Biochemist: A loop tyrosine, flanked by a proline and an aspartate, stands out at this site on the divalent-cation tolerance protein CutA from a candidate division SR1 bacterium. Here are the sequences, each numbered sequentially along its chain.

Target: MKILLTTYPNEAVKLRQLLTTLLKKKLIACANVMNYGKSYFLREGKIAKEEEKIILMKFPAAKEQELMSLIKELHPYDIPELIVLKPESIDNDYLKRGKEVTSE

Starting nanobody: EVQLVESGGGLVQPGGSLRLSCTASGMTYKKVAMGWYRQAPGNQRELAATILTEILIEYADSVKGRFTISRDKNTVYLQMNSLKPEDTAVYYCHLKHFRHFGADLNYWGQGTQVTVSS

A model of the two together, with the target as the first chain:
């Protein structure tokens, strides 16, 4: 089980459709959506801020390639933030549930 | 420079149908949302429909079930069925490019008049 960290613009309807597609295809076990993310970065030597959603997705490691390919296709950014995290440990009962809900 | 060319507006009786089209040119963006906003006299411009991909679509509640948005590469279509007098408005093609680390870019067509009247 791995975690995908990504961001998404404030497009709630389109985000819900994306997450529903991923869940129905059993590519992810669940997604956490944090609605009030702010990104800080340098732009032309000045601090800039943008509001966006922060998303954590839990997914079976075996489906990583298929998930990443589909997200790259469906994500609105040309170069989306896609960071895969490997948990050091996962509670056994939670891991079993995640495998069950993503099984064909 | 991005240009949006609209067509398909006109006069139609209540219950009738129209199909709008809009073609985008002059852009190199990989991904854009395209859609339609409408503005009746004295009102603010409001979303009618927008599409990012074939499965990422949004409709205004007032047009759901009657309008269908679709897209073929840089051309977006709006099929408008069961038209009502309250659908009378100028319909503007809209293109949005989302940017991570930047403000979104928005482009508008010149508008096409849709009039639903007996």
């Amino acid at each position: 089980m791995k975690i995908l960290l990504t961001t998404y613009p404030n497009e709630a309807v389109k985000l819900r459709q994306l997450l529903t597609t991923l869940l129905k295809k059993k590519l992810i076990a669940c997604a956490n959506v944090m609605n009030y993310g702010k990104s800080y970065f340098l732009r032309e030597g000045k601090i800039a801020k943008e509001e966006e959603k922060i998303i954590l997705m839990k997914f079976p490691a075996a489906k990583e390639q298929e998930l990443m390919s589909l997200i790259k296709e469906l994500h609105p950014y040309d170069i989306p933030e896609l960071i895969v995290l490997k948990p050091e440990s996962i509670d056994n009962d939670y891991l079993k549930r995640g495998k069950e809900v993503t099984s064909e | 420079e991005v240009q949006l060319v609209e067509s398909g507006g006109g006069l139609v009786q209540p219950g009738g149908s129209l199909r709008l089209s809009c073609t985008a040119s002059g852009m190199t963006y990989k991904k854009v949302a395209m859609g339609w906003y409408r503005q009746a006299p004295g009102n603010q411009r409001e979303l009618a429909a927008t599409i990012l991909t074939e499965i990422l679509i949004e409709y205004a509640d007032s047009v759901k079930g009657r309008f269908t948005i679709s897209r073929d590469k840089n051309t977006v279509y709006l099929q408008m069925n069961s038209l009502k007098p309250e659908d009378t408005a100028v319909y503007y093609c809209h293109l949005k490019h989302f940017r991570h680390f930047g403000a979104d870019l928005n482009y508008w067509g010149q508008g096409t008049q849709v009039t639903v009247s007996s």

How do they meet?

Structural biologist: All structures and outcomes here are computed, so they are plausible estimates rather than measurements. That tyrosine is the target's Y77. The binder's CDR1 meets its loop, CDR2 lies against the neighboring helices, and CDR3 reaches across to the strands. Substitutions are always in the binder, and each mutant is built on and compared with the best design so far, the template.

Biochemist: What happens with R99N and H100G?

Structural biologist: The pair is predicted to be deleterious. In CDR3, R99 sits near the target's like-charged R43, while H100 hydrogen-bonds to T7 and E52 and touches Y77 and E81. The mutant cannot be placed reliably. Losing the histidine may outweigh any relief from repulsion.

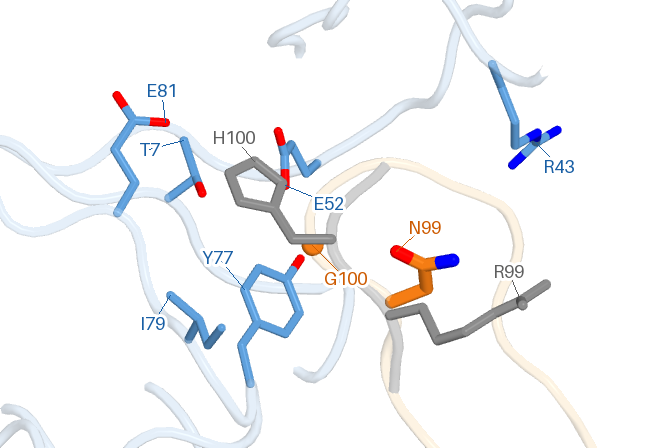
H100G and R99N near target T7, R43, E52 and Y77, with old side chains gray, new ones orange and target residues blue. In every panel, a dashed line is a polar contact in that particular model; the text counts only contacts that most of the models share.

Biochemist: And K30Q with G102L?

Structural biologist: They are also predicted to be deleterious. K30 in CDR1 rests against the target's D78, and G102 in CDR3 grazes F41, R43 and E50. With the mutant's position uncertain, the cause stays open.

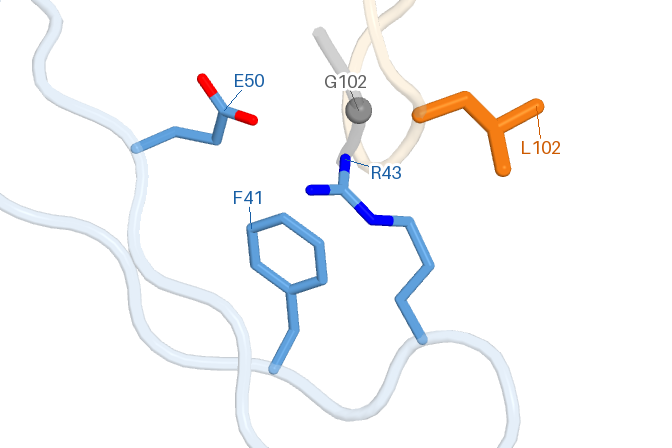
G102L beside target F41, R43 and E50.

Biochemist: What about E54S, F98Y and A103E?

Structural biologist: Together they are predicted to be neutral, so the template stays. Y98 keeps the phenylalanine's contacts with the target's P9, E11, P76 and Y77, adding a hydrogen bond to E11 without evident gain. Positions 54 and 103 hardly engage the target.

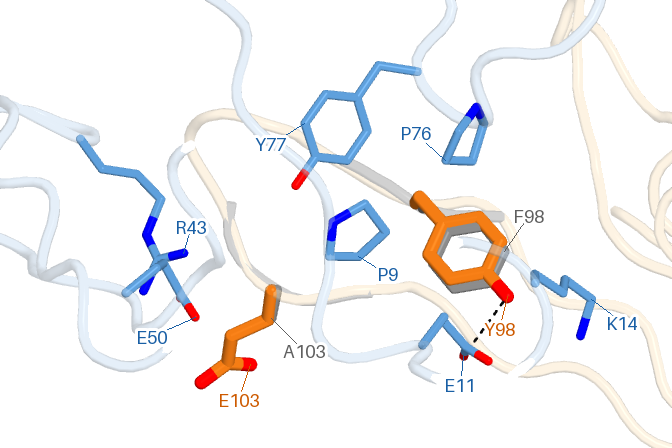
F98Y and A103E with target P9, E11, R43, E50, P76 and Y77.

Biochemist: How do T53D and G102S fare?

Structural biologist: The predicted effect is deleterious, and no dependable pose emerges. T53 in CDR2 leans on the target's L74, where a negative charge may be unwelcome, though serine replacing the flexible G102 could also matter.

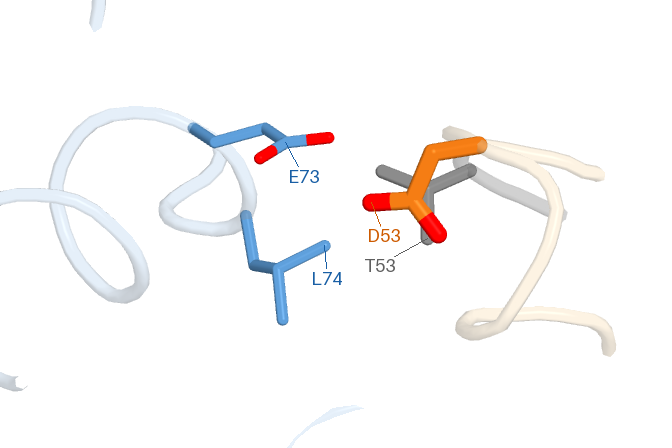
T53D beside target E73 and L74.

Biochemist: And T53N, L56V and H100R?

Structural biologist: This mutant is predicted to be beneficial and becomes the template. N53 still touches the target's L74 and now hydrogen-bonds to its backbone. The shorter V56 keeps K14 and Q17 but releases L18 and L74. R100 retains the bond to T7 and forms salt bridges with E52 and E81, an acidic pair well suited to a long, positive side chain. The binder's E58 also pairs with K14. No substitution can take sole credit.

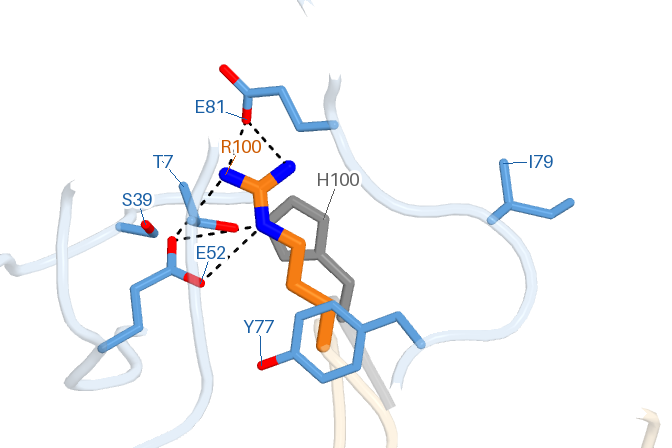
H100R among target T7, E52, Y77 and E81.

Biochemist: What follows from E54S, V56L, H97R and R100H?

Structural biologist: The combination is predicted to be strongly deleterious. S54 removes a like charge near the target's E73, L56 reaches L18, and R97 pairs with D78. However, H100 lacks the arginine's salt bridges, and the binder's K31 loses its P76 contact and backbone bond to D78. Those losses probably dominate.

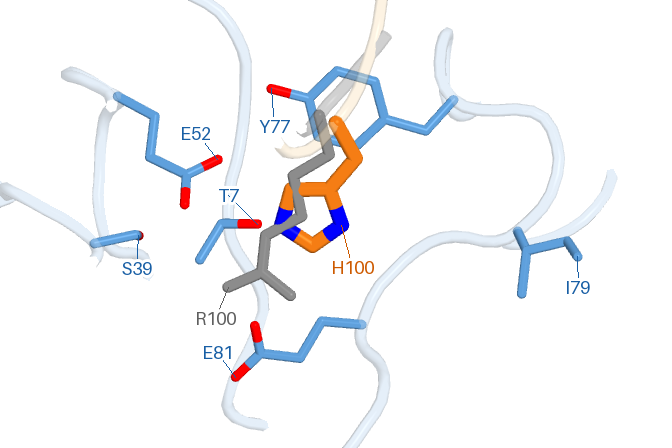
R100H near target T7, E52, Y77 and E81.

Biochemist: What of Y29M, K31R, R100G and F101A?

Structural biologist: These too are predicted to be strongly deleterious, leaving no trustworthy pose. Y29 only brushes the target's D78, but K31 hydrogen-bonds to the backbone of K72, H75 and Y77, an arrangement arginine may fit poorly. The side chains that meet the acidic pair and F41 also disappear, so blame cannot be assigned.

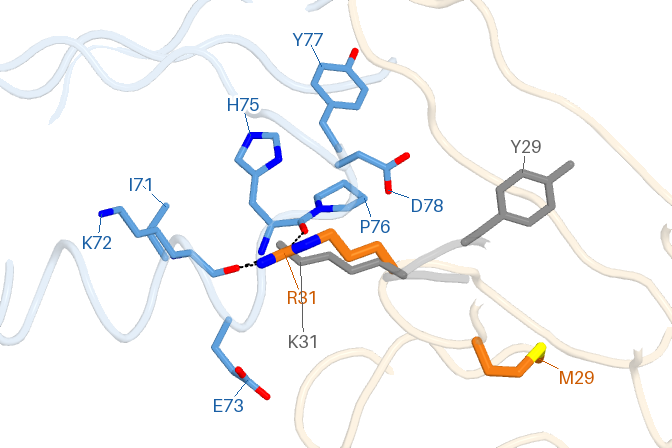
K31R and Y29M beside target K72, H75, Y77 and D78.

Biochemist: And R100H with F101R?

Structural biologist: That pairing is predicted to be neutral, and the template is unchanged. H100 keeps only its contact with the target's Y77, but R101 takes over the salt bridges to E52 and E81 while still touching F41. Apparently either position can supply the charge.

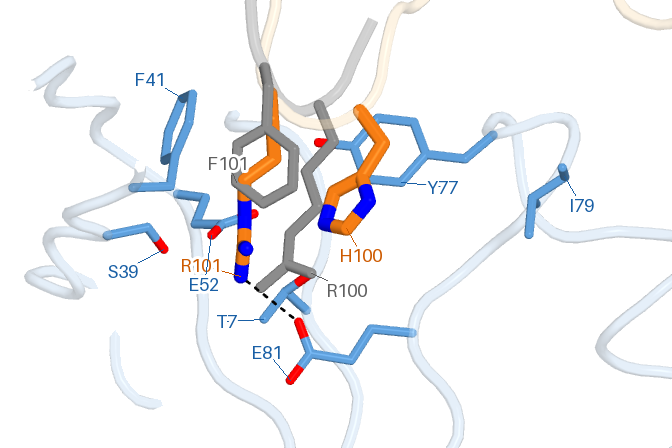
R100H and F101R with target F41, E52, Y77 and E81.

Biochemist: How about N53I and F101I?

Structural biologist: A strongly deleterious effect is predicted, with no convincing placement. Isoleucine cannot make the asparagine's side-chain hydrogen bond to the target's L74, and a branched residue at 101, beside F41, may constrain CDR3. Either could be responsible.

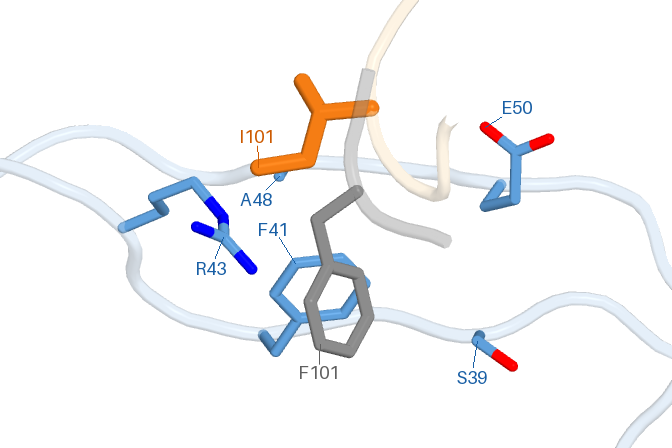
F101I near target F41, R43 and E50.

Biochemist: What do V56L and A103E do?

Structural biologist: They are predicted to be deleterious. L56 regains the target's L18, but the binder's N53 no longer nestles against L74, and F98 loses K14. E103 merely skims R43 and E50. The larger leucine may displace its neighbors.

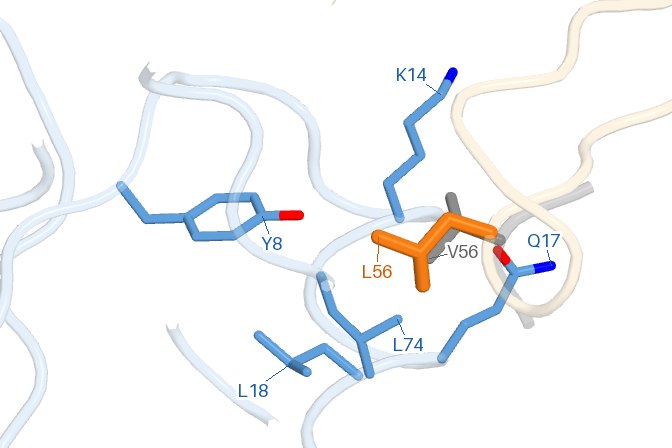
V56L among target K14, Q17, L18 and L74.

Biochemist: And I55V with F101G?

Structural biologist: The two are predicted to be beneficial, giving a new template. V55 in CDR2 gives up the target's L18 but keeps T21 and L74. G101 trades the ring's contact with F41 for a backbone hydrogen bond to E50. R100 loses its T7 bond but now bonds to S39 and, through its backbone, R43, and lies against F41 with its salt bridges intact. Glycine plausibly makes room for it.

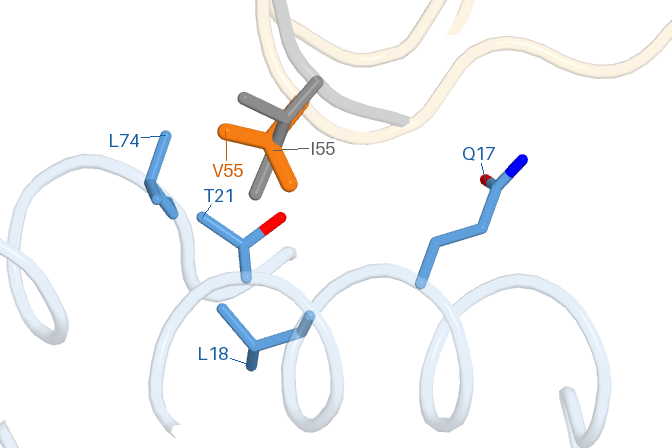
I55V beside target L18, T21 and L74.

Biochemist: What about I57A, F98L, R100S and G101I?

Structural biologist: That set is predicted to be strongly deleterious, and its pose is unreliable. Position 57 meets the target's Q17 through backbone, which alanine could preserve. Likelier costs are losing the aromatic ring against P76 and Y77, the charge facing E52 and E81, and the glycine's flexibility.

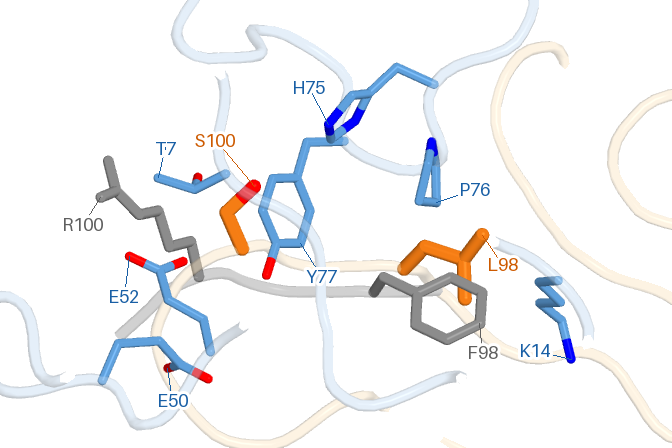
R100S and F98L overlaid on the template's pose, near target K14, E52, P76 and Y77.

Biochemist: And N53D, F98Y and G102L?

Structural biologist: The prediction is deleterious. D53 still touches the target's L74 but loses the backbone bond, plausibly because aspartate lacks asparagine's hydrogen donor. Y98 bonds to E11 but releases K14, and L102 leans on R43. The added contacts apparently fail to compensate.

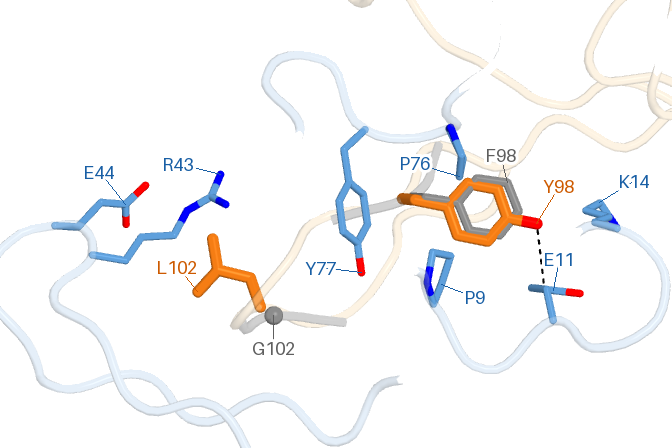
F98Y and G102L with target E11, K14, R43, P76 and Y77.

Biochemist: How do V55G and G101F compare?

Structural biologist: They are predicted to be strongly deleterious. G55 loses the target's L74 and scarcely reaches T21. F101 recovers F41 at the expense of the E50 bond, while R100 leaves S39 and F41 and bonds to T7 again. Since earlier templates tolerated F101, the lost hydrophobic contact at 55 probably contributes.

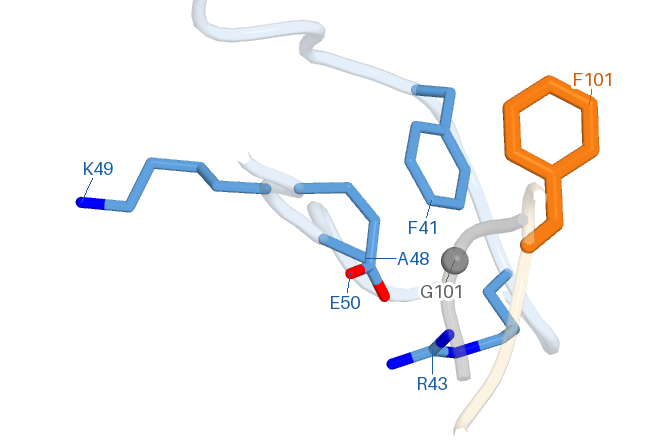
G101F near target F41, R43 and E50.

Biochemist: What happens with A33E, I57K, R99Y and A103E?

Structural biologist: This group is predicted to be beneficial and is carried forward. E33 in CDR1 forms a salt bridge with the target's K14, where alanine made no lasting contact. Y99 lies against R43 and hydrogen-bonds to it, replacing a like-charged arginine that hardly touched it. K57 keeps the backbone bond to Q17, and E103 stays clear. E33 and Y99 are the likeliest contributors, though neither is isolated.

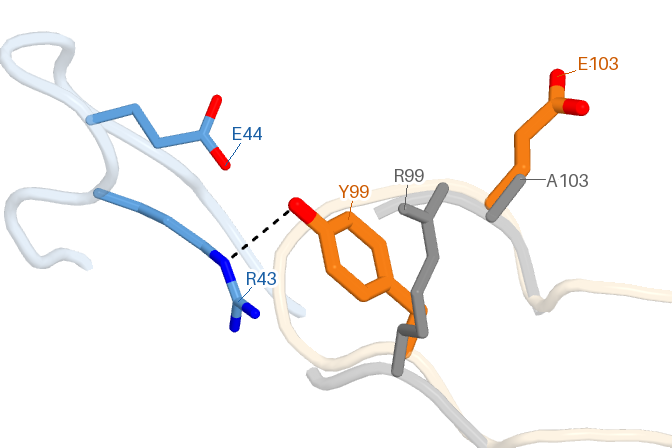
R99Y and A103E with target R43 and E44.

Biochemist: And K31Y, H97R and Y99N?

Structural biologist: The result is predicted to be strongly deleterious. Y31 touches the target's D78 but loses the lysine's bonds to the K72, H75 and Y77 backbone, and the binder's N53 shifts from L74 to E73. R97 finds no steady partner, and N99 bonds to R43 without the ring's packing. Losing the lysine probably matters most.

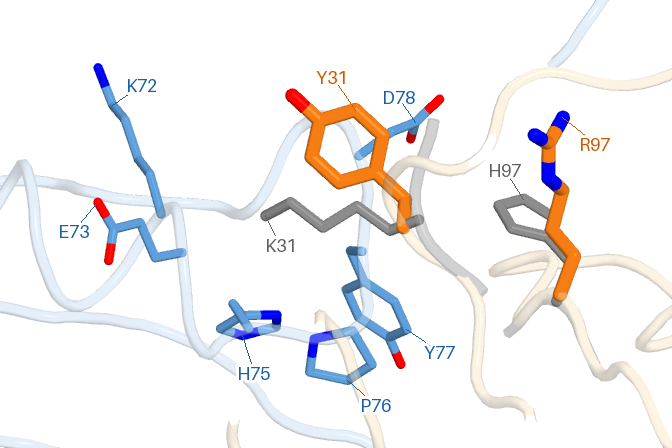
K31Y and H97R beside target K72, H75, Y77 and D78.

Biochemist: Which design is best overall?

Structural biologist: The template carrying A33E, T53N, I55V, L56V, I57K, R99Y, H100R, F101G and A103E. It is predicted to be far better than the start, with a confidently modelled interface.

Final nanobody: EVQLVESGGGLVQPGGSLRLSCTASGMTYKKVEMGWYRQAPGNQRELAATILNEVVKEYADSVKGRFTISRDKNTVYLQMNSLKPEDTAVYYCHLKHFYRGGEDLNYWGQGTQVTVSS

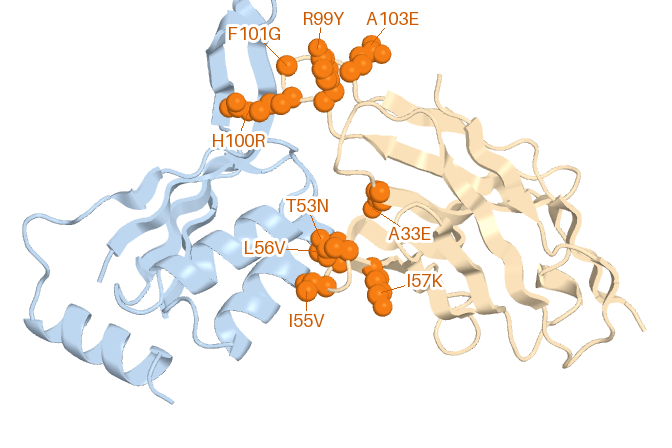
The final complex, with the target pale blue, the binder pale orange and side chains that differ from the start as orange spheres.

Biochemist: So what does this target want?

Structural biologist: The predictions favor a lysine at binder position 31 to bond with the backbone around the target's Y77, an aromatic ring at 98 against P76 and Y77, and an arginine reaching E52 and E81, best placed at 100 with glycine beside it. Along the helices, they favor asparagine at 53 for the L74 backbone and compact valines at 55 and 56. Glutamates at 33 and 58 complement the target's K14, lysine at 96 pairs with E11, and tyrosine at 99 suits R43.

Because substitutions came in groups, the cautions are inferences. The predictions argue against replacing the binder's K31, leaving the acidic pair without a positive partner, putting aspartate or isoleucine at 53, shrinking 55 to glycine, or adding bulk at 56 or 102.